# Designing a minibinder against a putative pre-16S rRNA nuclease

The target is a putative pre-16S rRNA nuclease from Alphaproteobacteria.

Target sequence: MPVTLEDIAKLKSLNKALLALDLGGKRIGVAASDRTWMIASTLEVIQHEKFTLSAKRVKDLYDEKKSCAIVVGLPLNMDGTKGPRAQSAADFVRNFEELYPDIPIVLWDERLSTVAVETILVEADLSRKRRKEVIDKVAANYILQGFLDRMENVCRSTKPL

Starting binder: GEEEKLFRAFERFFDYALETAKDEEQFFRMMHREFEVLMVIFGIDFDELVELIIHGLSASDLSEERKEKIAKYLKKFLEFRRKILEEENQ

Here is the predicted structure of the unmutated complex.
Amino acid sequence: MPVTLEDIAKLKSLNKALLALDLGGKRIGVAASDRTWMIASTLEVIQHEKFTLSAKRVKDLYDEKKSCAIVVGLPLNMDGTKGPRAQSAADFVRNFEELYPDIPIVLWDERLSTVAVETILVEADLSRKRRKEVIDKVAANYILQGFLDRMENVCRSTKPL
Amino acid sequence: GEEEKLFRAFERFFDYALETAKDEEQFFRMMHREFEVLMVIFGIDFDELVELIIHGLSASDLSEERKEKIAKYLKKFLEFRRKILEEENQ
Repeated sequence: MPVTLEDIAKLKSLNKALLALDLGGKRIGVAASDRTWMIASTLEVIQHEKFTLSAKRVKDLYDEKKSCAIVVGLPLNMDGTKGPRAQSAADFVRNFEELYPDIPIVLWDERLSTVAVETILVEADLSRKRRKEVIDKVAANYILQGFLDRMENVCRSTKPL
Repeated sequence: GEEEKLFRAFERFFDYALETAKDEEQFFRMMHREFEVLMVIFGIDFDELVELIIHGLSASDLSEERKEKIAKYLKKFLEFRRKILEEENQ
């Protein structure tokens, strides 16, 4: 079962990275944070054919980056309902948790990150086709950076005087 | 050309970050995110992007005051990123 944002916030004191996944049908975008949760950088795009191979690669990257949790983008429809991609993401997470039960997973609403990306790409005067191509390549990074920005606020407001 | 387009995109992102960020740390995080996007848009790595931004800045018709301001913040951003990434690799 996925954990809450507050559960993840408690992990900040471990000084470990966060990994983020953008779960697509044929590709999984992966990004990683630095240990202080300041910046997110694109790490890899996994060619996704079989769950077990993809899950193993995610685990390897998780270990290589010395991560403490995984952020999974939840691609909701703009009205908040789950579409086919959101159902596939939920299935991946459930199977991943069965395989690696000790790894905390938090879901993150992609709608909060995708709008910011589109705005930047329009400012760069890219065609609709180019914007989609760029978005597909940076999605995991934007998911993670949006999450890090949220965590910065959560951690700041819980600090004692 | 491509180099002028890149510099104009950087300049717009830079101004957006300055107007939006509530402090210097948030500004640097926004700059990092924007650099990740620019690298993908133009198909170049970080060092290439920085080089092209510096050349675009030098070649631009911006005032010397604006060039100095951009250069100052760019230098601070590069130091911020370098320190973060060095700590991660330790």

Every structure and outcome here is a computed prediction, and no binding was measured.

## Candidate 1

Binder E88, in helix 4, rests against target D34. Does E88D affect binding?

It seems to: predicted binding improves, making this the running best. D88 keeps that contact and adds hydrogen bonds and a salt bridge with target R35. The shorter side chain probably positions its charge better for this loop.

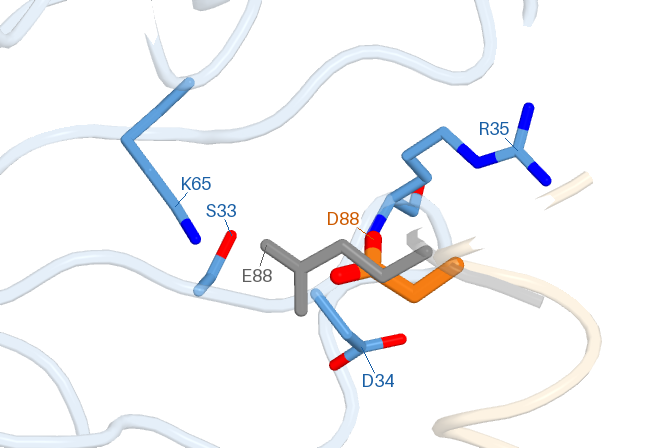
E88D near target D34 and R35, with the old side chain gray, the new one orange and target residues blue. Only one of the repeated predictions is pictured each time, with dashes for its possible hydrogen bonds; the text goes by what most predictions agree on, which may be fewer bonds.

## Candidate 2

Binder V40 lies against target V134, K137 and V138, and I84 against target D34, M38 and I39. Binder L85 grazes target I39, while E87's backbone bonds to target R35. Does V40W/I84R/L85S/E87M retain, exceed or fall short of the running best's binding?

It is predicted to fall far short. No reliable bound arrangement emerges. Crowding by tryptophan or lost hydrophobic packing in helix 4 could be responsible, but the changes cannot be separated.

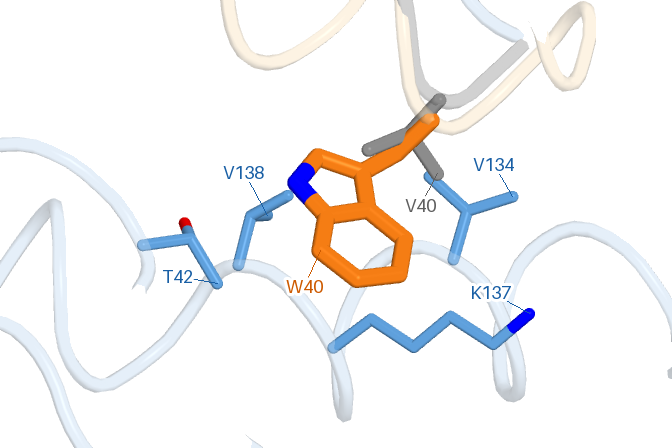
V40W with target V134, K137 and V138.

## Candidate 3

Besides its packing, binder V40 makes a backbone hydrogen bond to target R130, as Q90 does to target R35. Would skipping V40Y/Q90E mean missing a better binder?

No, predicted binding declines. Y40 loses target V138 and the R130 bond, and E90 only brushes R35. An aromatic ring may be too bulky at 40, though Q90E could share the blame.

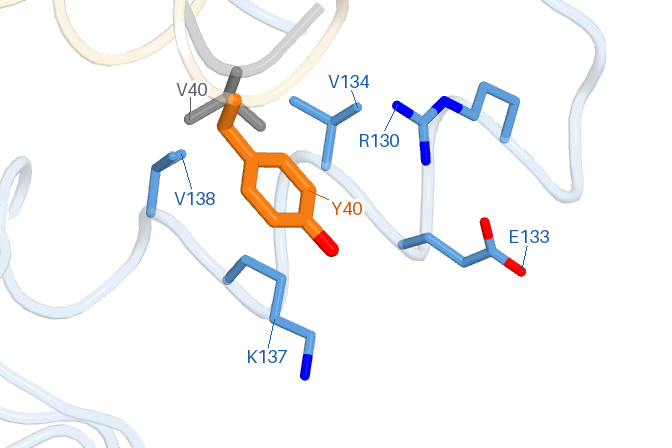
V40Y with target R130, V134, K137 and V138.

## Candidate 4

In helix 2, binder V37 touches target Y142, while I41 contacts target L121, L126 and V134 and bonds through its backbone to R130. Does V37T/I41L affect binding?

It seems to: modelled binding improves, and both changes carry forward. T37 hydrogen-bonds to target Y142, while L41 keeps all but the L121 contact. Binder F13 and Y16 also reach target V117 and A116, respectively. Threonine plausibly helps by offering a hydroxyl at valine's size, but neither change is tested alone.

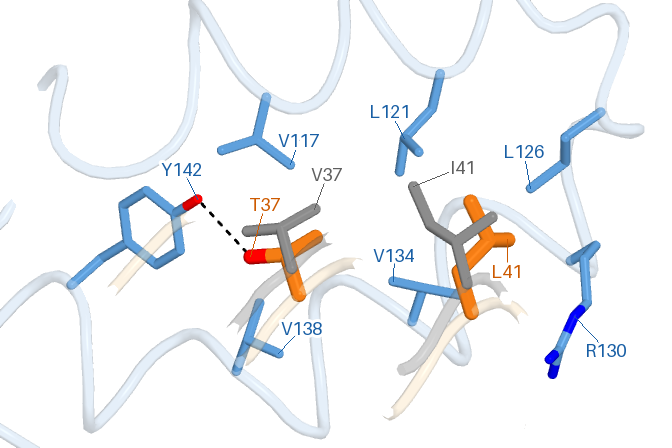
I41L and V37T with target L121, L126, V134 and Y142.

## Candidate 5

Binder loop residue K22 grazes target N153, and L41 sits against target L126 and V134. Does K22E/L41E retain, exceed or fall short of the running best's binding?

It falls far short in the prediction. E22 has no lasting contact, E41 keeps leucine's neighbours, and helix 1 loses target A116 and V117. Placing a charge among hydrophobic side chains at 41 is the likelier cost.

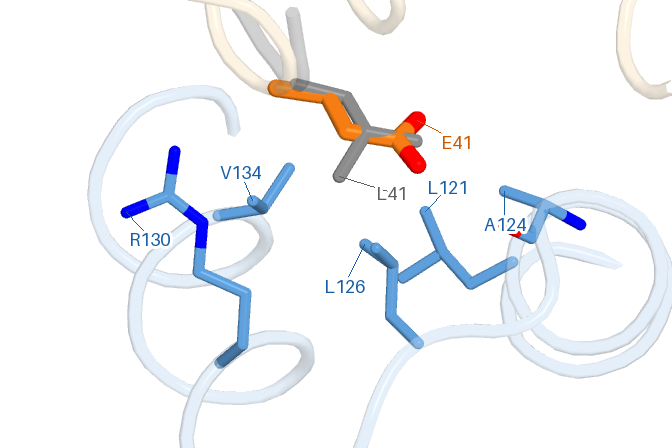
L41E with target L126, R130 and V134.

## Candidate 6

Binder E34, within helix 2, only skims target Y142. Would leaving out E34P mean missing a better binder?

No, predicted binding drops sharply. P34 merely brushes target I120 and Y142. Helix 1 trades target A116 and V117 for A124 and D125, and binder H32 loses its bond to target S41. Proline lacks a backbone NH and may distort the helix in this sequence.

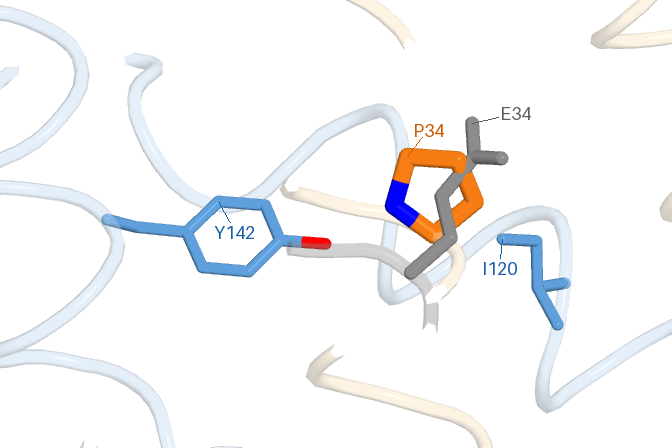
E34P with target I120 and Y142.

## Candidate 7

Binder E25 touches target M38 and lies near the similarly charged target E152. Does E25L affect binding?

It seems to: computed binding improves, giving a new running best. L25 nestles against both residues, and binder Q26 gains a hydrogen bond to target D149. Leucine likely removes repulsion while suiting the nonpolar methionine.

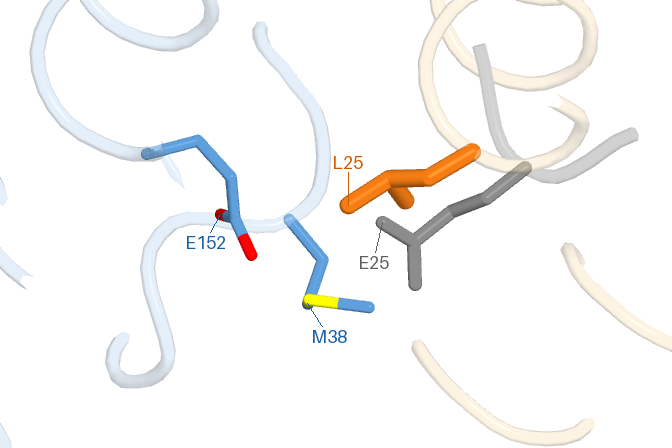
E25L with target M38 and E152.

## Candidate 8

Binder R29 forms salt bridges with target D149 and E152 and bonds to the backbone of target W37, M38 and L148. Binder E36 hydrogen-bonds to target T42 and N141. Does R29K/E36H retain, exceed or fall short of the running best's binding?

It is predicted to fall short. K29 keeps the salt bridges but not the backbone bonds, and H36 only touches target S41. Either lost set of hydrogen bonds could explain the decline.

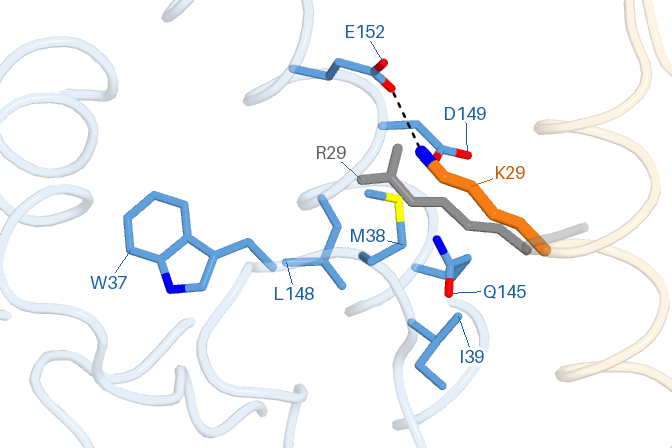
R29K with target W37, M38, L148, D149 and E152.

## Candidate 9

Binder D88 now sits near the like charge of target D34 and bonds to target R35's backbone. Would passing over the reversal D88E mean missing a better binder?

No, predicted binding is about the same, so D88 stays. E88 keeps these contacts and adds a backbone bond to R35. Aspartate's earlier advantage may have depended on its salt bridge, which the running best no longer shows.

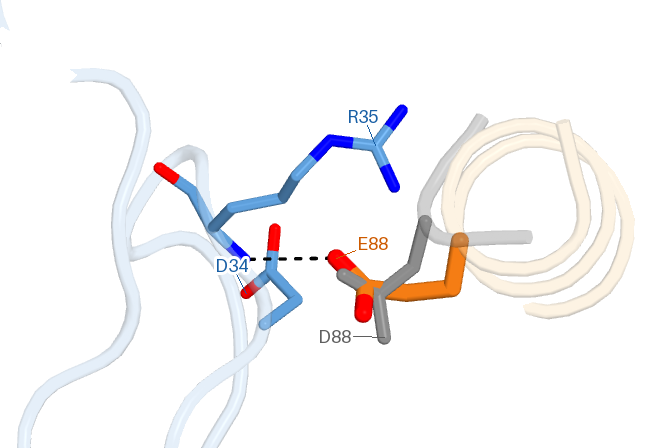
D88E with target D34 and R35.

## Candidate 10

Binder F13, in helix 1, covers target V117 and I120. Does F13I affect binding?

It doesn't appear to in the model, and F13 stays. I13 holds only I120, while binder E34 gains a hydrogen bond to target Y142 and other bonds are lost. Isoleucine may preserve enough hydrophobic contact.

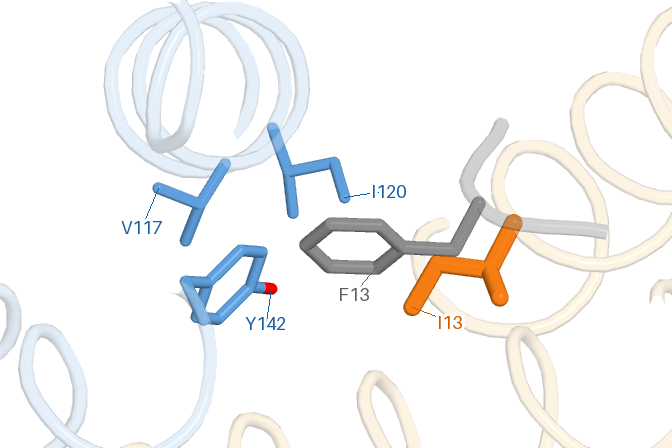
F13I with target V117, I120 and Y142.

## Candidate 11

Binder D88 contacts target D34 and R35. Does D88P retain, exceed or fall short of the running best's binding?

Its computed binding falls short. P88 keeps only a backbone bond to R35. Both acids tried here touch D34 and offer a polar side chain to this loop, which proline cannot do; it may also strain the end of helix 4.

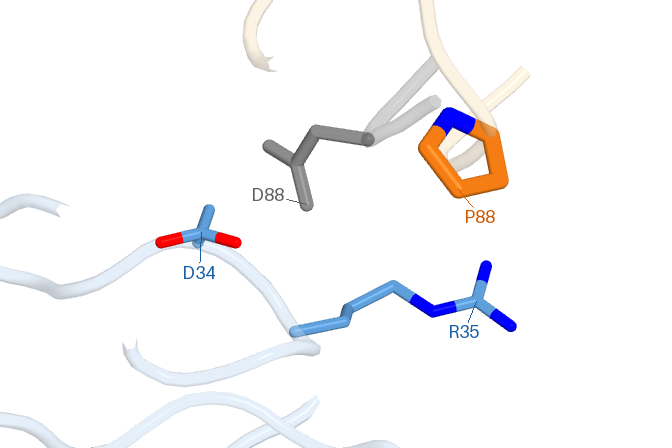
D88P with target D34 and R35.

## Candidate 12

Binder L25 touches target M38 and E152, while L41 now meets target L121, L126 and R130. Would omitting L25I/L41F mean missing a better binder?

No, predicted binding is similar, and both leucines stay. I25 keeps only M38, and F41 exchanges L121 for packing against R130 and V134. Both sites seem to accept other hydrophobic shapes, although opposing effects could cancel.

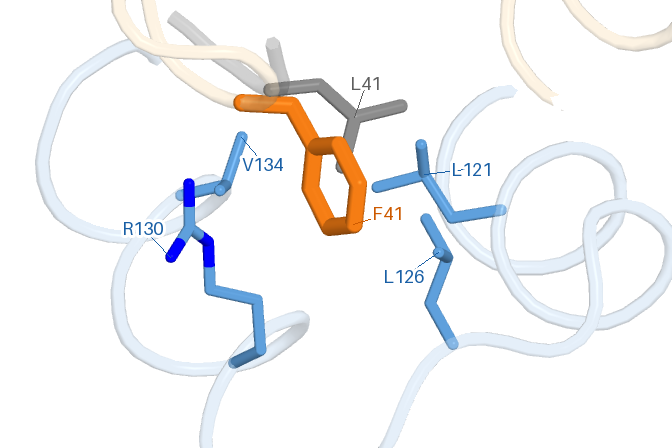
L41F with target L121, L126, R130 and V134.

## Candidate 13

Binder Y16 touches target A116, and R33 lies along target Y142 and Q145. Does Y16H/R33P affect binding?

It seems to: predicted binding improves, and both changes are kept. H16 still touches A116, while P33 retains arginine's neighbours and adds a backbone hydrogen bond to Y142. Proline's compact ring may fit well against the tyrosine, but H16 could contribute too.

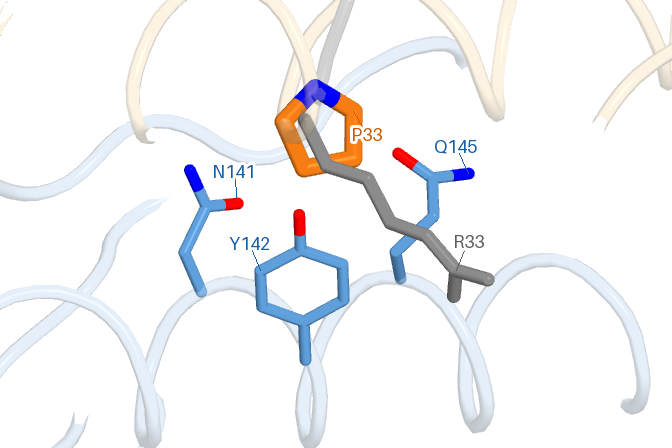
R33P with target N141, Y142 and Q145.

## Candidate 14

Binder R12 touches target I120 and pairs with target E123, and E34 skims target Y142. Binder I84 contacts target D34, M38 and I39, and E87's backbone bonds to target R35. Does R12L/E34P/I84V/E87I retain, exceed or fall short of the running best's binding?

It is predicted to exceed it and becomes the running best. L12 lies against I120 and E123, P34 settles onto Y142, and V84 and I87 preserve their predecessors' contacts. Binder E2 gains a salt bridge with target R130, and K5 bonds to target D125's backbone.

No single change can take the credit. E34P was very costly in candidate 6, so its effect may depend on context, perhaps on the neighbouring P33.

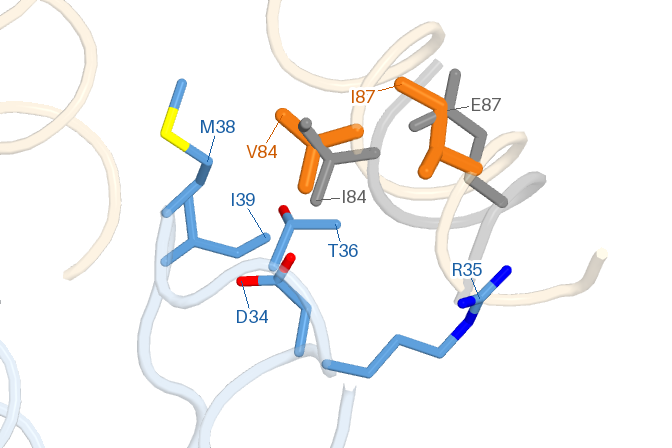
I84V and E87I with target D34, R35, M38 and I39.

## Candidate 15

Binder F13 now spans target V117, I120 and L121, while R29 pairs with target D149 and E152. Would dropping F13V/R29W mean missing a better binder?

No, modelled binding is much weaker. V13 reaches only I120, W29 touches the acids without salt bridges, and binder E2 and K5 lose their new bonds. Since F13I was tolerated, the lost charge at 29 is the stronger suspect, though valine may also be too small.

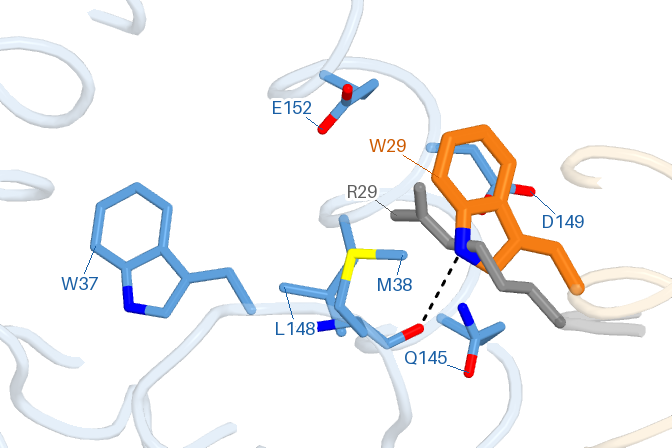
R29W with target M38, D149 and E152.

## Candidate 16

Binder L12 rests on target I120 and E123. Does L12I affect binding?

It seems to: predicted binding weakens. I12 has the same neighbours, but binder E2 and K5 let go of target R130 and D125. Isoleucine branches closer to the backbone, which may shift the start of helix 1.

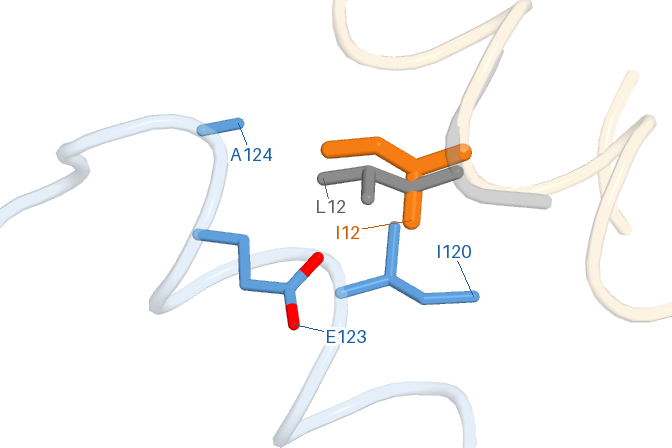
L12I with target I120, E123 and A124.

## Candidate 17

Binder K22 makes only glancing contact with target N153. Does K22P retain, exceed or fall short of the running best's binding?

It is predicted to retain it, and K22 stays. P22 has no persistent target contact. This loop position seems to matter little, which further points to L41E in candidate 5.

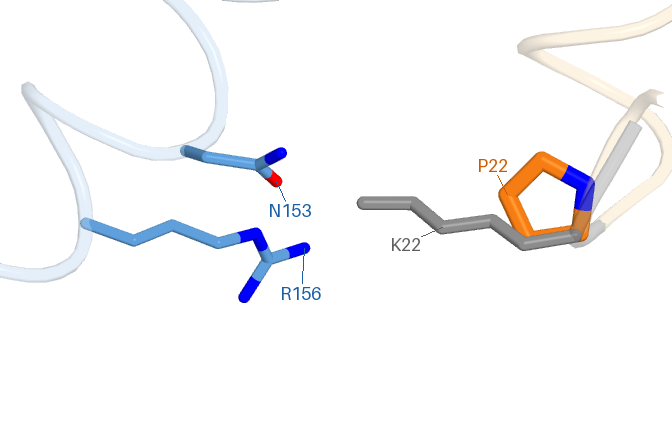
K22P with target N153 and R156.

## Candidate 18

Binder R29 bonds to the backbone of target M38 and L148 and pairs with target D149 and E152. Would setting aside R29K alone mean missing a better binder?

No, computed binding is about the same, so R29 stays. K29 keeps only M38 packing and the E152 salt bridge, suggesting that positive charge matters more than the backbone bonds. That implicates E36H in candidate 8, although the surrounding sequence has since changed.

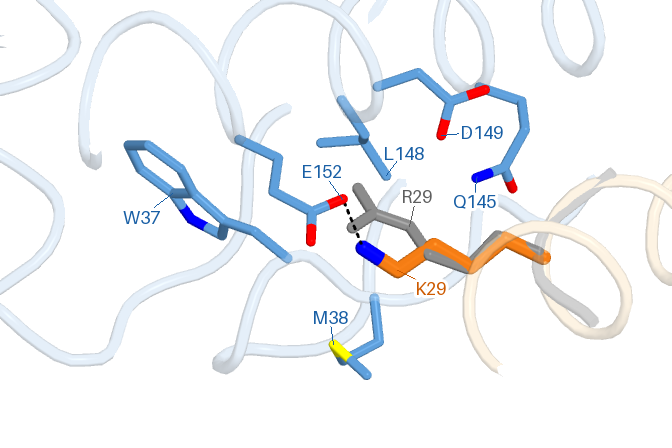
R29K with target M38, L148, D149 and E152.

## The overall best design

Candidate 14 is the best design, predicted to bind far better than the start. It carries R12L, Y16H, E25L, R33P, E34P, V37T, I41L, I84V, E87I and E88D.

Final binder: GEEEKLFRAFELFFDHALETAKDELQFFRMMHPPFETLMVLFGIDFDELVELIIHGLSASDLSEERKEKIAKYLKKFLEFRRKVLEIDNQ

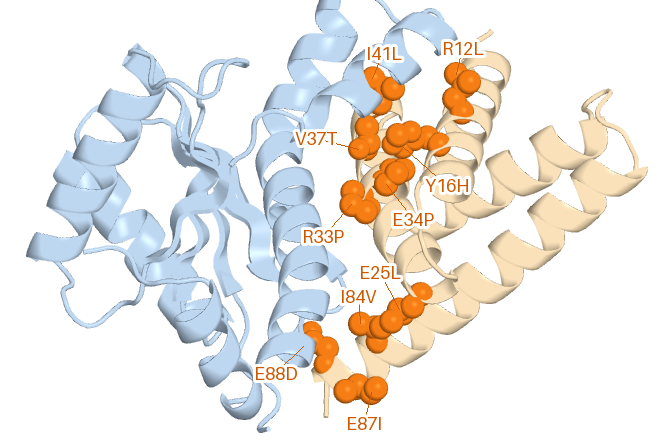
The final complex, with the target pale blue, the binder pale orange and side chains that differ from the start as orange spheres.

## What this target wants

Binder helix 2 carries much of the modelled interface. The predictions favor leucine at 25 against target M38, a positive residue at 29 for target D149 and E152, and probably glutamate at 36 for target T42 and N141. They also favor a small nonpolar residue at 40 and a hydrophobic one at 41, both near target V134. Binder P33, P34 and T37 gather around target Y142, though each was favored only alongside other changes.

On the flanks, the predictions favor leucine at binder position 12 and phenylalanine or isoleucine at 13, against target I120. In helix 4, they favor a nonpolar residue at 84 for target M38 and I39, and either acid at 88 beside target R35.

They disfavor an acid at binder position 25, isoleucine at 12, proline at 88, and proline at 34 without its accompanying changes. Less certainly, because these changes came in combinations, they argue against tryptophan at 29, histidine at 36, large aromatics at 40 and an acid at 41.